The target is a DUF1579 domain-containing protein from Actinomycetes.

Target sequence: MDDQLRHLNALVGEWETDGAHPLLPGEDIRGRATFEWLDGERFLIQRAHYDHPAIPDAVAVIGVTDGRLAMHYFDSRGVHRVYEVSAGPGKWEFRREDPDLAQQFTGTFSDDGTTLTTRGRMSRNGEDWEDDLTLTYRRTAV

Starting minibinder sequence: MRRRRRYTKKELRRLLFEIRMPFPADDSEAWERYEKLKEVLENPEAYEYFDVDEIVEEIERRERR

This is the structural model for those sequences.
């Protein structure tokens, strides 16, 4: 397994999610996600579902393309996006640069790997950043 | 005949979220509506500058397409 990909092993499994957004104060955004390797362990497949009607279900493929770790994101609206991914011990980041909408998501694992806390941020101009979706992932029992 | 109403902060936040979730990066009109509603949310006096009912009607019309 590539060393860049090795850090993604911390994601493998099934998770329940709890989320929040600054525009939805007091609303709990519940969901679930799974991460599993495609056979050959070169691409990690994420599937996500949220119980909130305004958040689309999504599938993502995370792996090395053109010598870089990337995430190809697809959702039920037909949106496709490509994010650059950085992964290290106990943390990861993915981001997308775009002249009209930049996005950055960061995540940190608990010491025992059972909780992942993520924070999203966005910018319309690359200079002024706003808080976006936050999610806490908790491993489900096997 | 048009009804004029003031929206609660919760309603305005919901509308802002609904525009933002599609992330229409290349849709300048959607982002103009976002900025106008955001100003109304932060400064209720902006009701005097913007036709908020028209903005909401346009958002709702686009959601049905």
């Amino acid at each position: 397994m590539d060393d860049q990909l090795r850090h993604l092993n911390a994601l493998v499994g099934e998770w329940e999610t709890d989320g929040a957004h600054p525009l939805l104060p007091g609303e709990d955004i519940r969901g679930r996600a799974t991460f599993e390797w495609l056979d050959g362990e070169r691409f990690l497949i994420q599937r996500a579902h949220y119980d909130h009607p305004a958040i689309p279900d999504a599938v993502a493929v995370i792996g090395v393309t053109d010598g870089r770790l990337a995430m190809h994101y697809f959702d039920s609206r037909g949106v496709h996006r490509v994010y650059e991914v950085s992964a290290g011990p106990g943390k990861w980041e993915f981001r997308r640069e775009d002249p009209d909408l930049a996005q950055q998501f960061t995540g940190t694992f608990s010491d025992d790997g059972t909780t992942l806390t993520t924070r999203g941020r966005m910018s319309r101009n690359g200079e002024d950043w706003e808080d976006d979706l936050t999610l806490t992932y908790r491993r489900t029992a096997v | 005949m048009r009804r004029r109403r003031r929206y609660t902060k919760k309603e305005l936040r919901r509308l802002l979220f609904e525009i933002r979730m599609p992330f229409p990066a290349d849709d300048s009109e959607a982002w103009e509506r976002y900025e106008k509603l955001k100003e109304v949310l932060e400064n209720p006096e902006a009701y005097e500058y913007f036709d908020v009912d028209e903005i909401v009607e346009e958002i709702e019309r686009r959601e049905r397409r």

All structures here, and all verdicts on whether an edit strengthens, weakens or preserves binding, are computed rather than measured.

## Design 1

With tyrosine in place of the binder's Phe17 and histidine in place of Phe23, the target is predicted to be bound less well than by the starting binder. Position 17 lies in helix 1 and position 23 in the following loop. Neither binder can be placed reliably on the target, so contacts offer no explanation. The start remains the parent sequence, on which further edits are made.

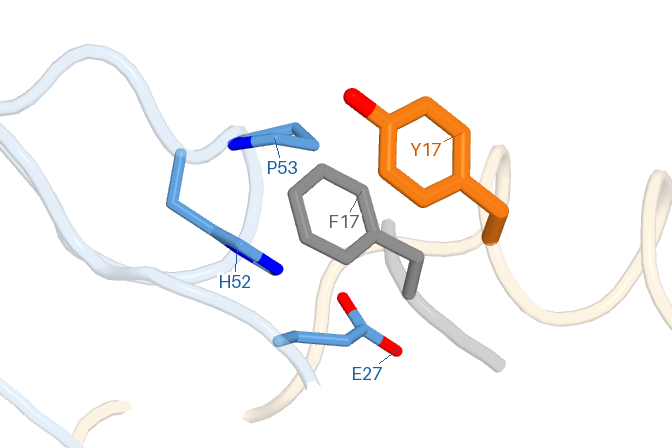
Tyrosine (orange) in place of Phe17 (gray), with target Glu27, His52 and Pro53 (blue) and the old binder laid onto the new pose. In every panel, a dashed line is a polar contact in that particular model; the text follows the consensus of the predictions, so the two can differ.

## Design 2

If you put isoleucine in place of Leu16, leucine in place of Pro22, valine in place of Ala25 and glutamine in place of Glu35, predicted binding stays about level. These edits span helix 1, the loop and helix 2, yet leave the binding mode uncertain. None is kept.

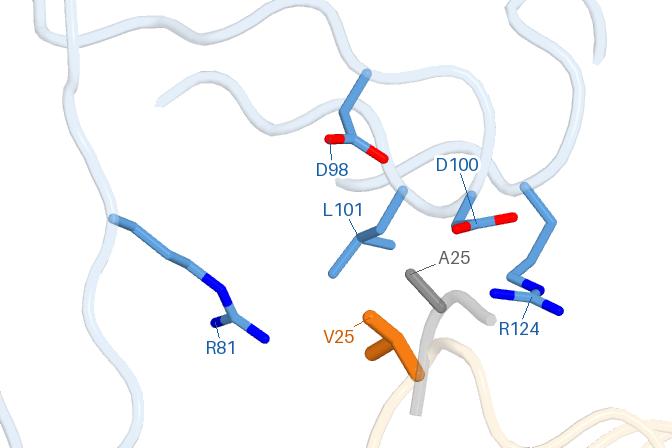
Valine in place of Ala25, with target Arg81, Asp100, Leu101 and Arg124.

## Design 3

Predicted binding worsens with leucine in place of Phe17 and arginine in place of Phe23. Two aromatic rings are removed, but there is no dependable interface in which to trace the effect. The parent sequence stands.

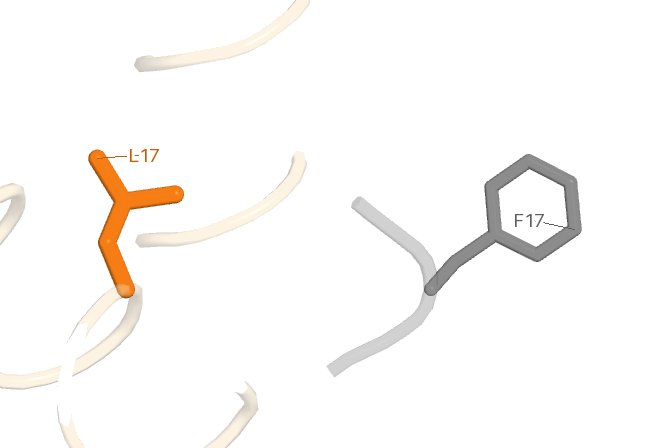
Leucine in place of Phe17, with the old binder laid onto the new pose.

## Design 4

In the variant with glutamate in place of Arg14 and asparagine in place of Phe23, interaction with the target is expected to be disfavoured. Reversing a charge on helix 1 and making the loop more polar leaves the docking unresolved, and both edits are dropped.

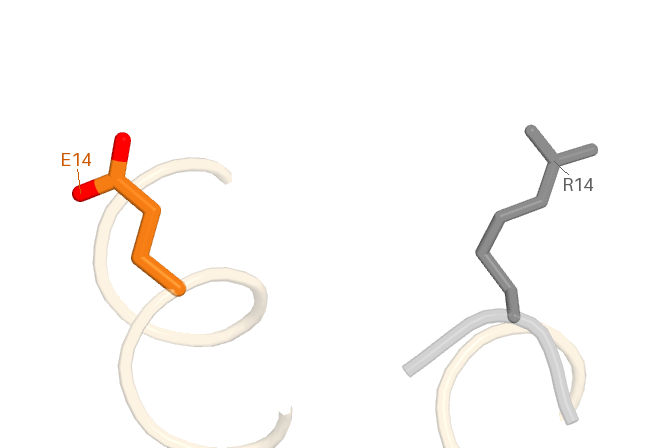
Glutamate in place of Arg14, with the old binder laid onto the new pose.

## Design 5

In the presence of histidine in place of both Phe17 and Trp31, arginine in place of Glu35 and glutamine in place of Lys38, modelled binding appears diminished. These edits to helices 1 and 2 yield no trustworthy contacts to interpret and are discarded.

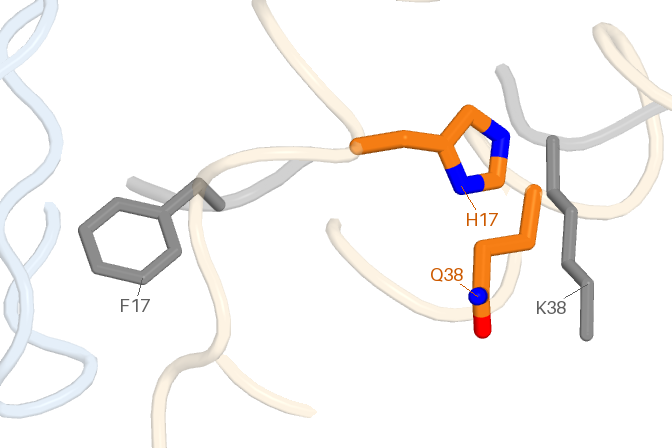
Histidine in place of Phe17 and glutamine in place of Lys38, with the old binder laid onto the new pose.

## Design 6

With valine in place of Leu16, tryptophan in place of Phe17, tyrosine in place of Phe23 and threonine in place of Ala25, the target is predicted to be bound worse than by the parent sequence. The binder's placement is still doubtful, so the cause is unknown. No edit carries forward.

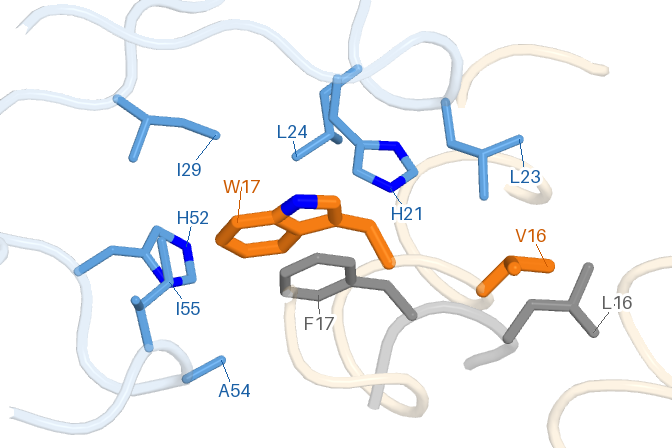
Tryptophan in place of Phe17 and valine in place of Leu16, with target His21, Leu23, Leu24 and Ile55.

## Design 7

If you put serine in place of Pro22, predicted binding rises sharply. The binder now has a well-defined position, with Ser22, at the end of helix 1, hydrogen bonding to the backbone of target Ala54. Proline restricts the backbone and lacks an amide hydrogen, so its removal may let the helix end settle against the target, and may matter more than the new bond. This design becomes the parent sequence.

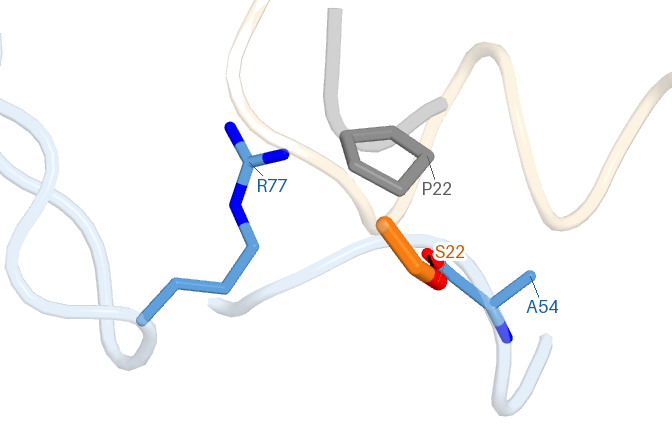
Serine in place of Pro22, with target Ala54 and Arg77.

## Design 8

Computed binding worsens greatly with phenylalanine in place of Arg14 and arginine in place of Ala25. In the parent sequence, Arg14 forms a salt bridge with target Glu27, and Ala25 rests against target Leu101. The variant no longer docks convincingly, perhaps through losing the charge pair or crowding the leucine with a long, charged side chain. Both edits are rejected.

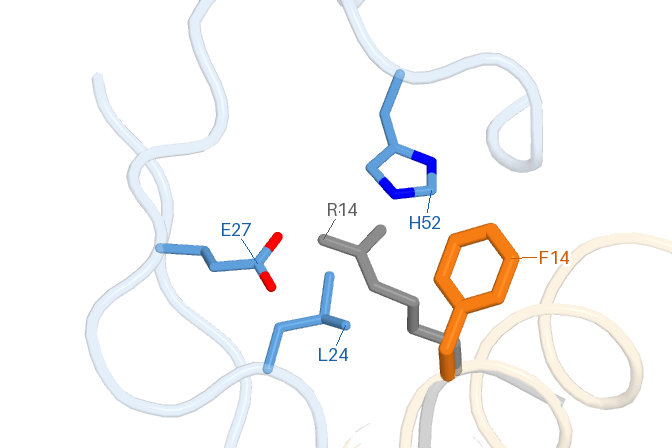
Phenylalanine in place of Arg14, laid onto the earlier pose, with target Leu24, Glu27 and His52.

## Design 9

In the variant with serine in place of Glu18, glutamine in place of Arg20, leucine in place of Phe23 and tryptophan in place of Asp26, interaction is predicted to be strongly disfavoured. The defined binding mode disappears. In the parent sequence, which is retained, Glu18 and Asp26 only graze the target, and Phe23 bonds to target Arg77 through its backbone. Arg20 lies against target Met122 and pairs with target Asp132, making the loss of its charge a plausible, though unisolated, cause.

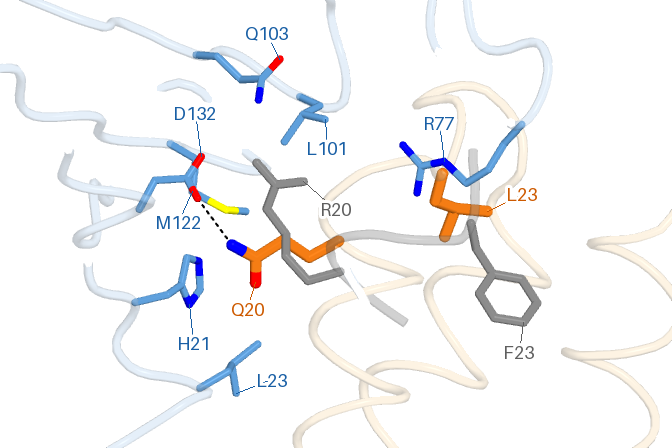
Glutamine in place of Arg20 and leucine in place of Phe23, with target Arg77, Met122 and Asp132.

## Design 10

In the presence of glutamine in place of Met21 and asparagine in place of Asp26, modelled binding appears greatly diminished. Met21, on helix 1, nestles against target His21, Ala54 and Ile55, while its backbone hydrogen bonds to target Arg77. A polar amide probably suits this largely nonpolar patch poorly, although the loop edit may contribute. The variant has no reliable placement and is set aside.

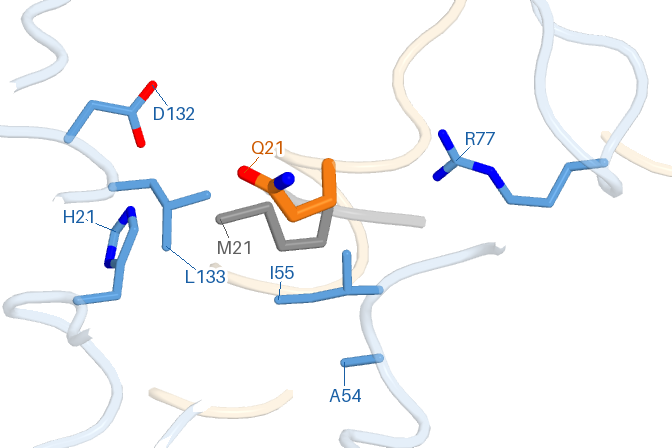
Glutamine in place of Met21, with target His21, Ala54, Ile55 and Arg77.

## Design 11

With methionine in place of Leu16 and aspartate in place of Glu35, the target is predicted to be bound better than by the parent sequence. Met16 preserves the nonpolar contact with target Leu23. Asp35 forms a salt bridge with target Arg124, whereas the longer Glu35 has no consistent partner. Elsewhere on the binder, Trp31 gains contact with target Leu101, and Lys38 loses a salt bridge to target Glu130. The shorter acid may seat helix 2 better, but neither edit is tested alone. Both enter the parent sequence.

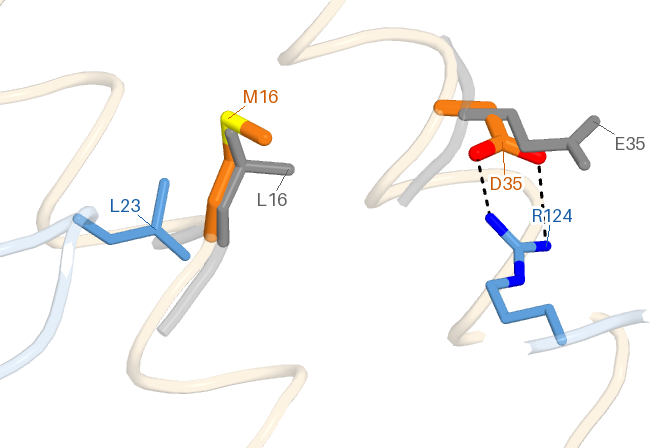
Methionine in place of Leu16 and aspartate in place of Glu35, with target Leu23 and Arg124.

## Design 12

If you put lysine in place of Arg14 and phenylalanine in place of Asp26, computed binding stays about the same. Lysine gives up contact with target Leu24 but keeps the salt bridge to target Glu27, suggesting that a positive charge suffices here. Phe26 finds no lasting partner. New backbone hydrogen bonds to target Arg77 and Arg81 bring no net benefit, and the parent sequence is unchanged.

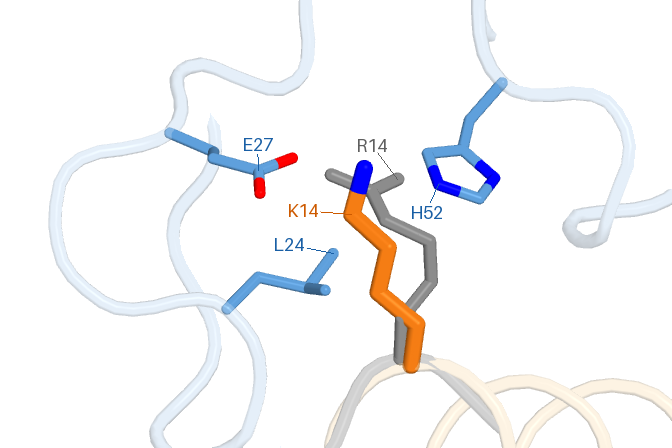
Lysine in place of Arg14, with target Leu24, Glu27 and His52.

## Design 13

Predicted binding worsens severely with isoleucine in place of both Lys10 and Phe17, threonine in place of Glu18 and lysine in place of Arg20. In the parent sequence, Phe17 sits among target His21, Leu23, Leu24, Ile29, His52, Ala54 and Ile55. Isoleucine probably cannot fill this pocket as a flat ring does, and lysine may not reproduce arginine's pairing with target Asp132. No credible docking remains, and the edits are dropped.

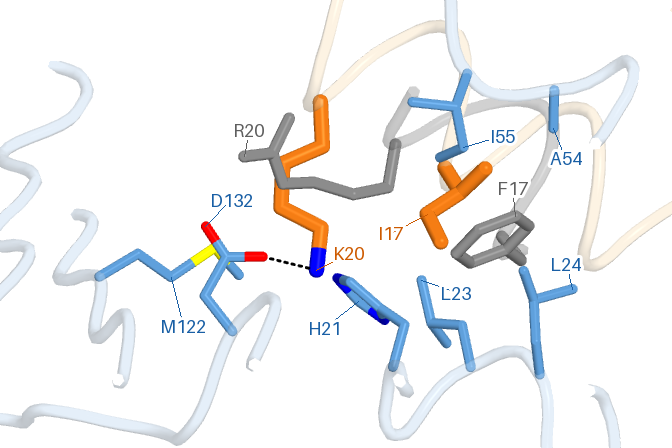
Isoleucine in place of Phe17 and lysine in place of Arg20, with target His21, Leu24, Ile55, Met122 and Asp132.

## Design 14

In the variant with glutamate in place of Lys10 and histidine in place of Phe17, interaction is expected to be heavily disfavoured. The binder again loses its defined position. Histidine may be too small and polar for the Phe17 pocket, while Glu10 could repel target Glu27, which Lys10 just brushes. Neither edit is kept.

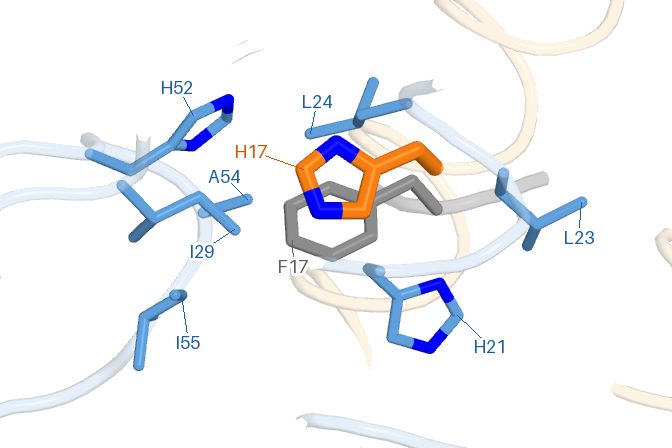
Histidine in place of Phe17, laid onto the earlier pose, with target His21, Leu23, Leu24, His52 and Ile55.

## Design 15

In the presence of isoleucine in place of Met21, modelled binding appears much diminished. The backbone hydrogen bond to target Arg77 survives, but the side chain no longer meets target His21, Ala54 or Ile55, and binder Phe17 loses target His52. This single edit suggests that hydrophobicity is not enough: a side chain branched near the backbone seems to lack the necessary reach or shape. Met21 stays.

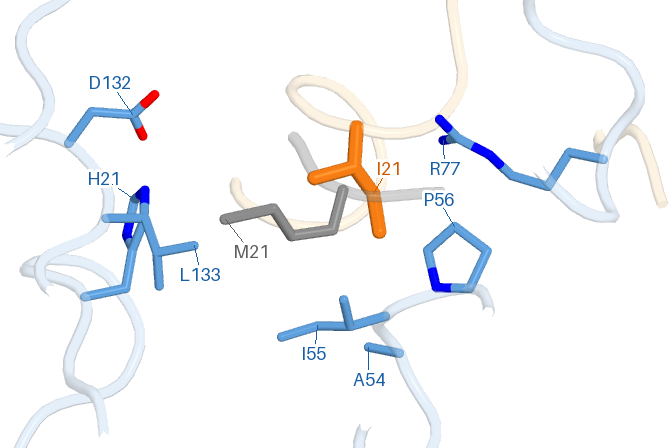
Isoleucine in place of Met21, with target His21, Ala54, Ile55 and Arg77.

## Design 16

With phenylalanine in place of Met21 and leucine in place of Asp26, the target is predicted to be bound better than by the parent sequence. Phe21 reaches target His21 and Ile55, though not Ala54, and keeps the backbone bond to target Arg77. Leu26 leans on target Leu101, replacing an acid that skims the similarly charged target Asp100. Binder Arg20 trades target Met122 for Leu101, and binder Trp31 trades Leu101 for a hydrogen bond to the target's Asp100 backbone. Better nonpolar fit at either edited site could explain the gain, and both edits carry forward.

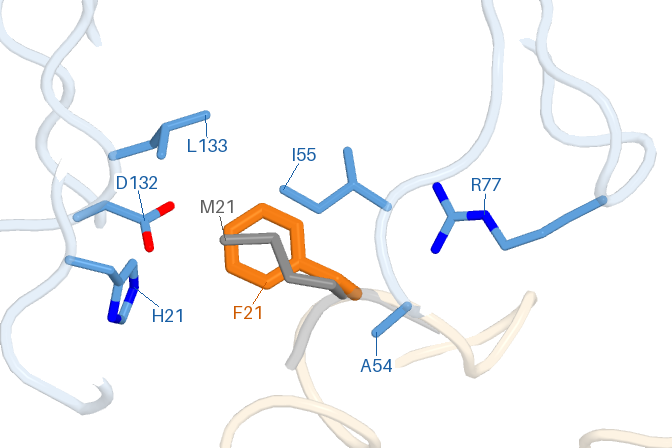
Phenylalanine in place of Met21, with target His21, Ala54, Ile55 and Arg77.

## Design 17

If you put isoleucine in place of Glu18, leucine in place of both Phe23 and Arg33, and glutamate in place of Tyr49, predicted binding goes up. The contacts do not readily explain why. Position 18 still only grazes target Ala54, binder position 23 keeps its backbone bond to target Arg77, and positions 33 and 49, in helices 2 and 3, make no persistent target contact. Binder Ser22 now rests against target Ala54 without its hydrogen bond, so that bond appears dispensable. All four edits join the parent sequence.

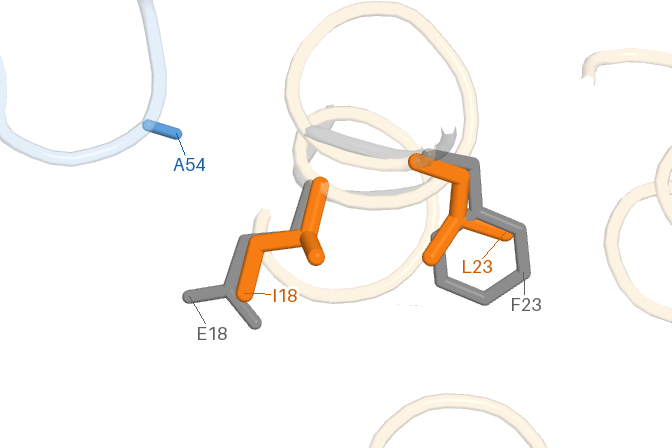
Leucine in place of Phe23 and isoleucine in place of Glu18, with target Ala54.

## Design 18

Computed binding worsens greatly with tyrosine in place of both Phe17 and Phe21. Tyr17 loses target His52, Tyr21 leaves target Ile55 to touch and hydrogen bond with target Asp132, and binder Ser22 loses target Ala54. The added hydroxyls probably disturb the fit or are costly to bury, outweighing the new bond, although their separate effects are unknown. Both phenylalanines stay.

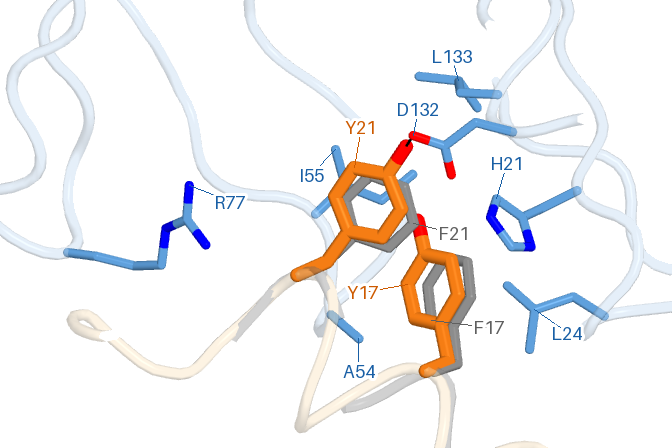
Tyrosine in place of Phe17 and Phe21, with target His21, Leu24, Ile55 and Asp132.

## Design 19

In the variant with alanine in place of Arg20 and phenylalanine in place of Leu26, interaction is predicted to be strongly disfavoured. Ala20 avoids arginine's close approach to the positive target Arg81 and makes a backbone bond to target Arg77, but forfeits the salt bridge to target Asp132 and contact with target Leu101. Binder Trp31 also loses target Met122. Since Phe26 still meets Leu101, the missing arginine is the likelier cause. Neither edit is kept.

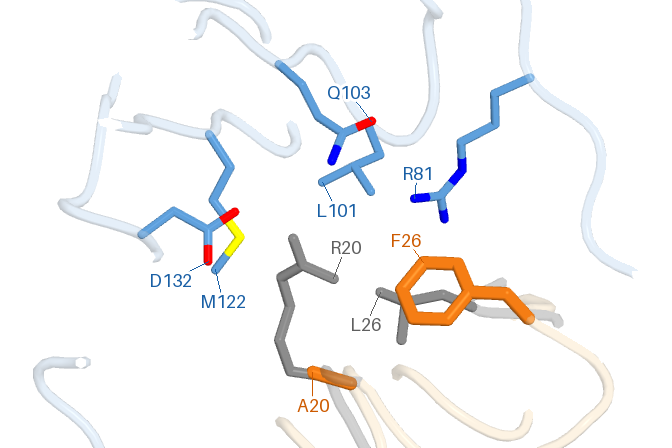
Alanine in place of Arg20 and phenylalanine in place of Leu26, with target Arg81, Leu101, Met122 and Asp132.

## What the target favours

Design 17 is the best overall, with a confidently modelled interface and far better predicted binding than the start. It carries the new residues Met16, Ile18, Phe21, Ser22, Leu23, Leu26, Leu33, Asp35 and Glu49.

Final sequence: MRRRRRYTKKELRRLMFIIRFSLPALDSEAWELYDKLKEVLENPEAYEEFDVDEIVEEIERRERR

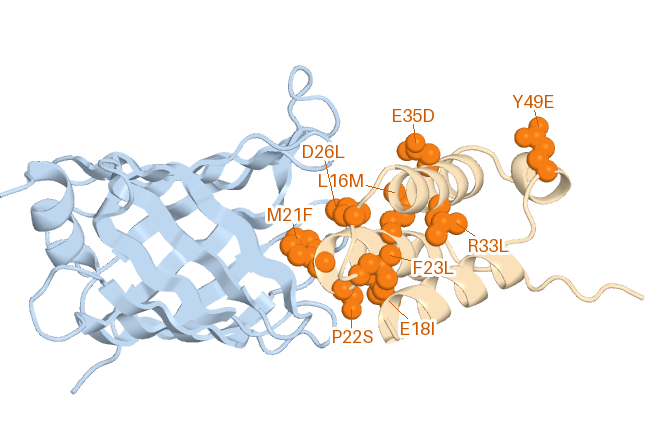
The final complex, with the target pale blue, the binder pale orange and side chains that differ from the start as orange spheres.

The predictions favour a nonpolar face on helix 1. Binder Phe17 and Phe21 cover the patch around target His21 and Ile55, while binder Arg13 and Met16, with Tyr34 from helix 2, surround target Leu23. Serine is strongly preferred to proline at position 22, between two residues whose backbones bond to target Arg77.

Around this centre, the models favour complementary charges: binder Arg20 for target Asp132, and binder Asp35 for target Arg124. Nonpolar surface completes the interface, with binder Leu26 against target Leu101 and binder Trp31 against target Met122 and Arg124.

The clearest things to avoid are proline at binder position 22 and isoleucine at 21, each isolated by a single edit. On the weaker evidence of combined edits, the predictions also discourage replacing Phe17 or Arg20, removing the positive charge at 14, or putting a polar group at 21, even one that gains a hydrogen bond.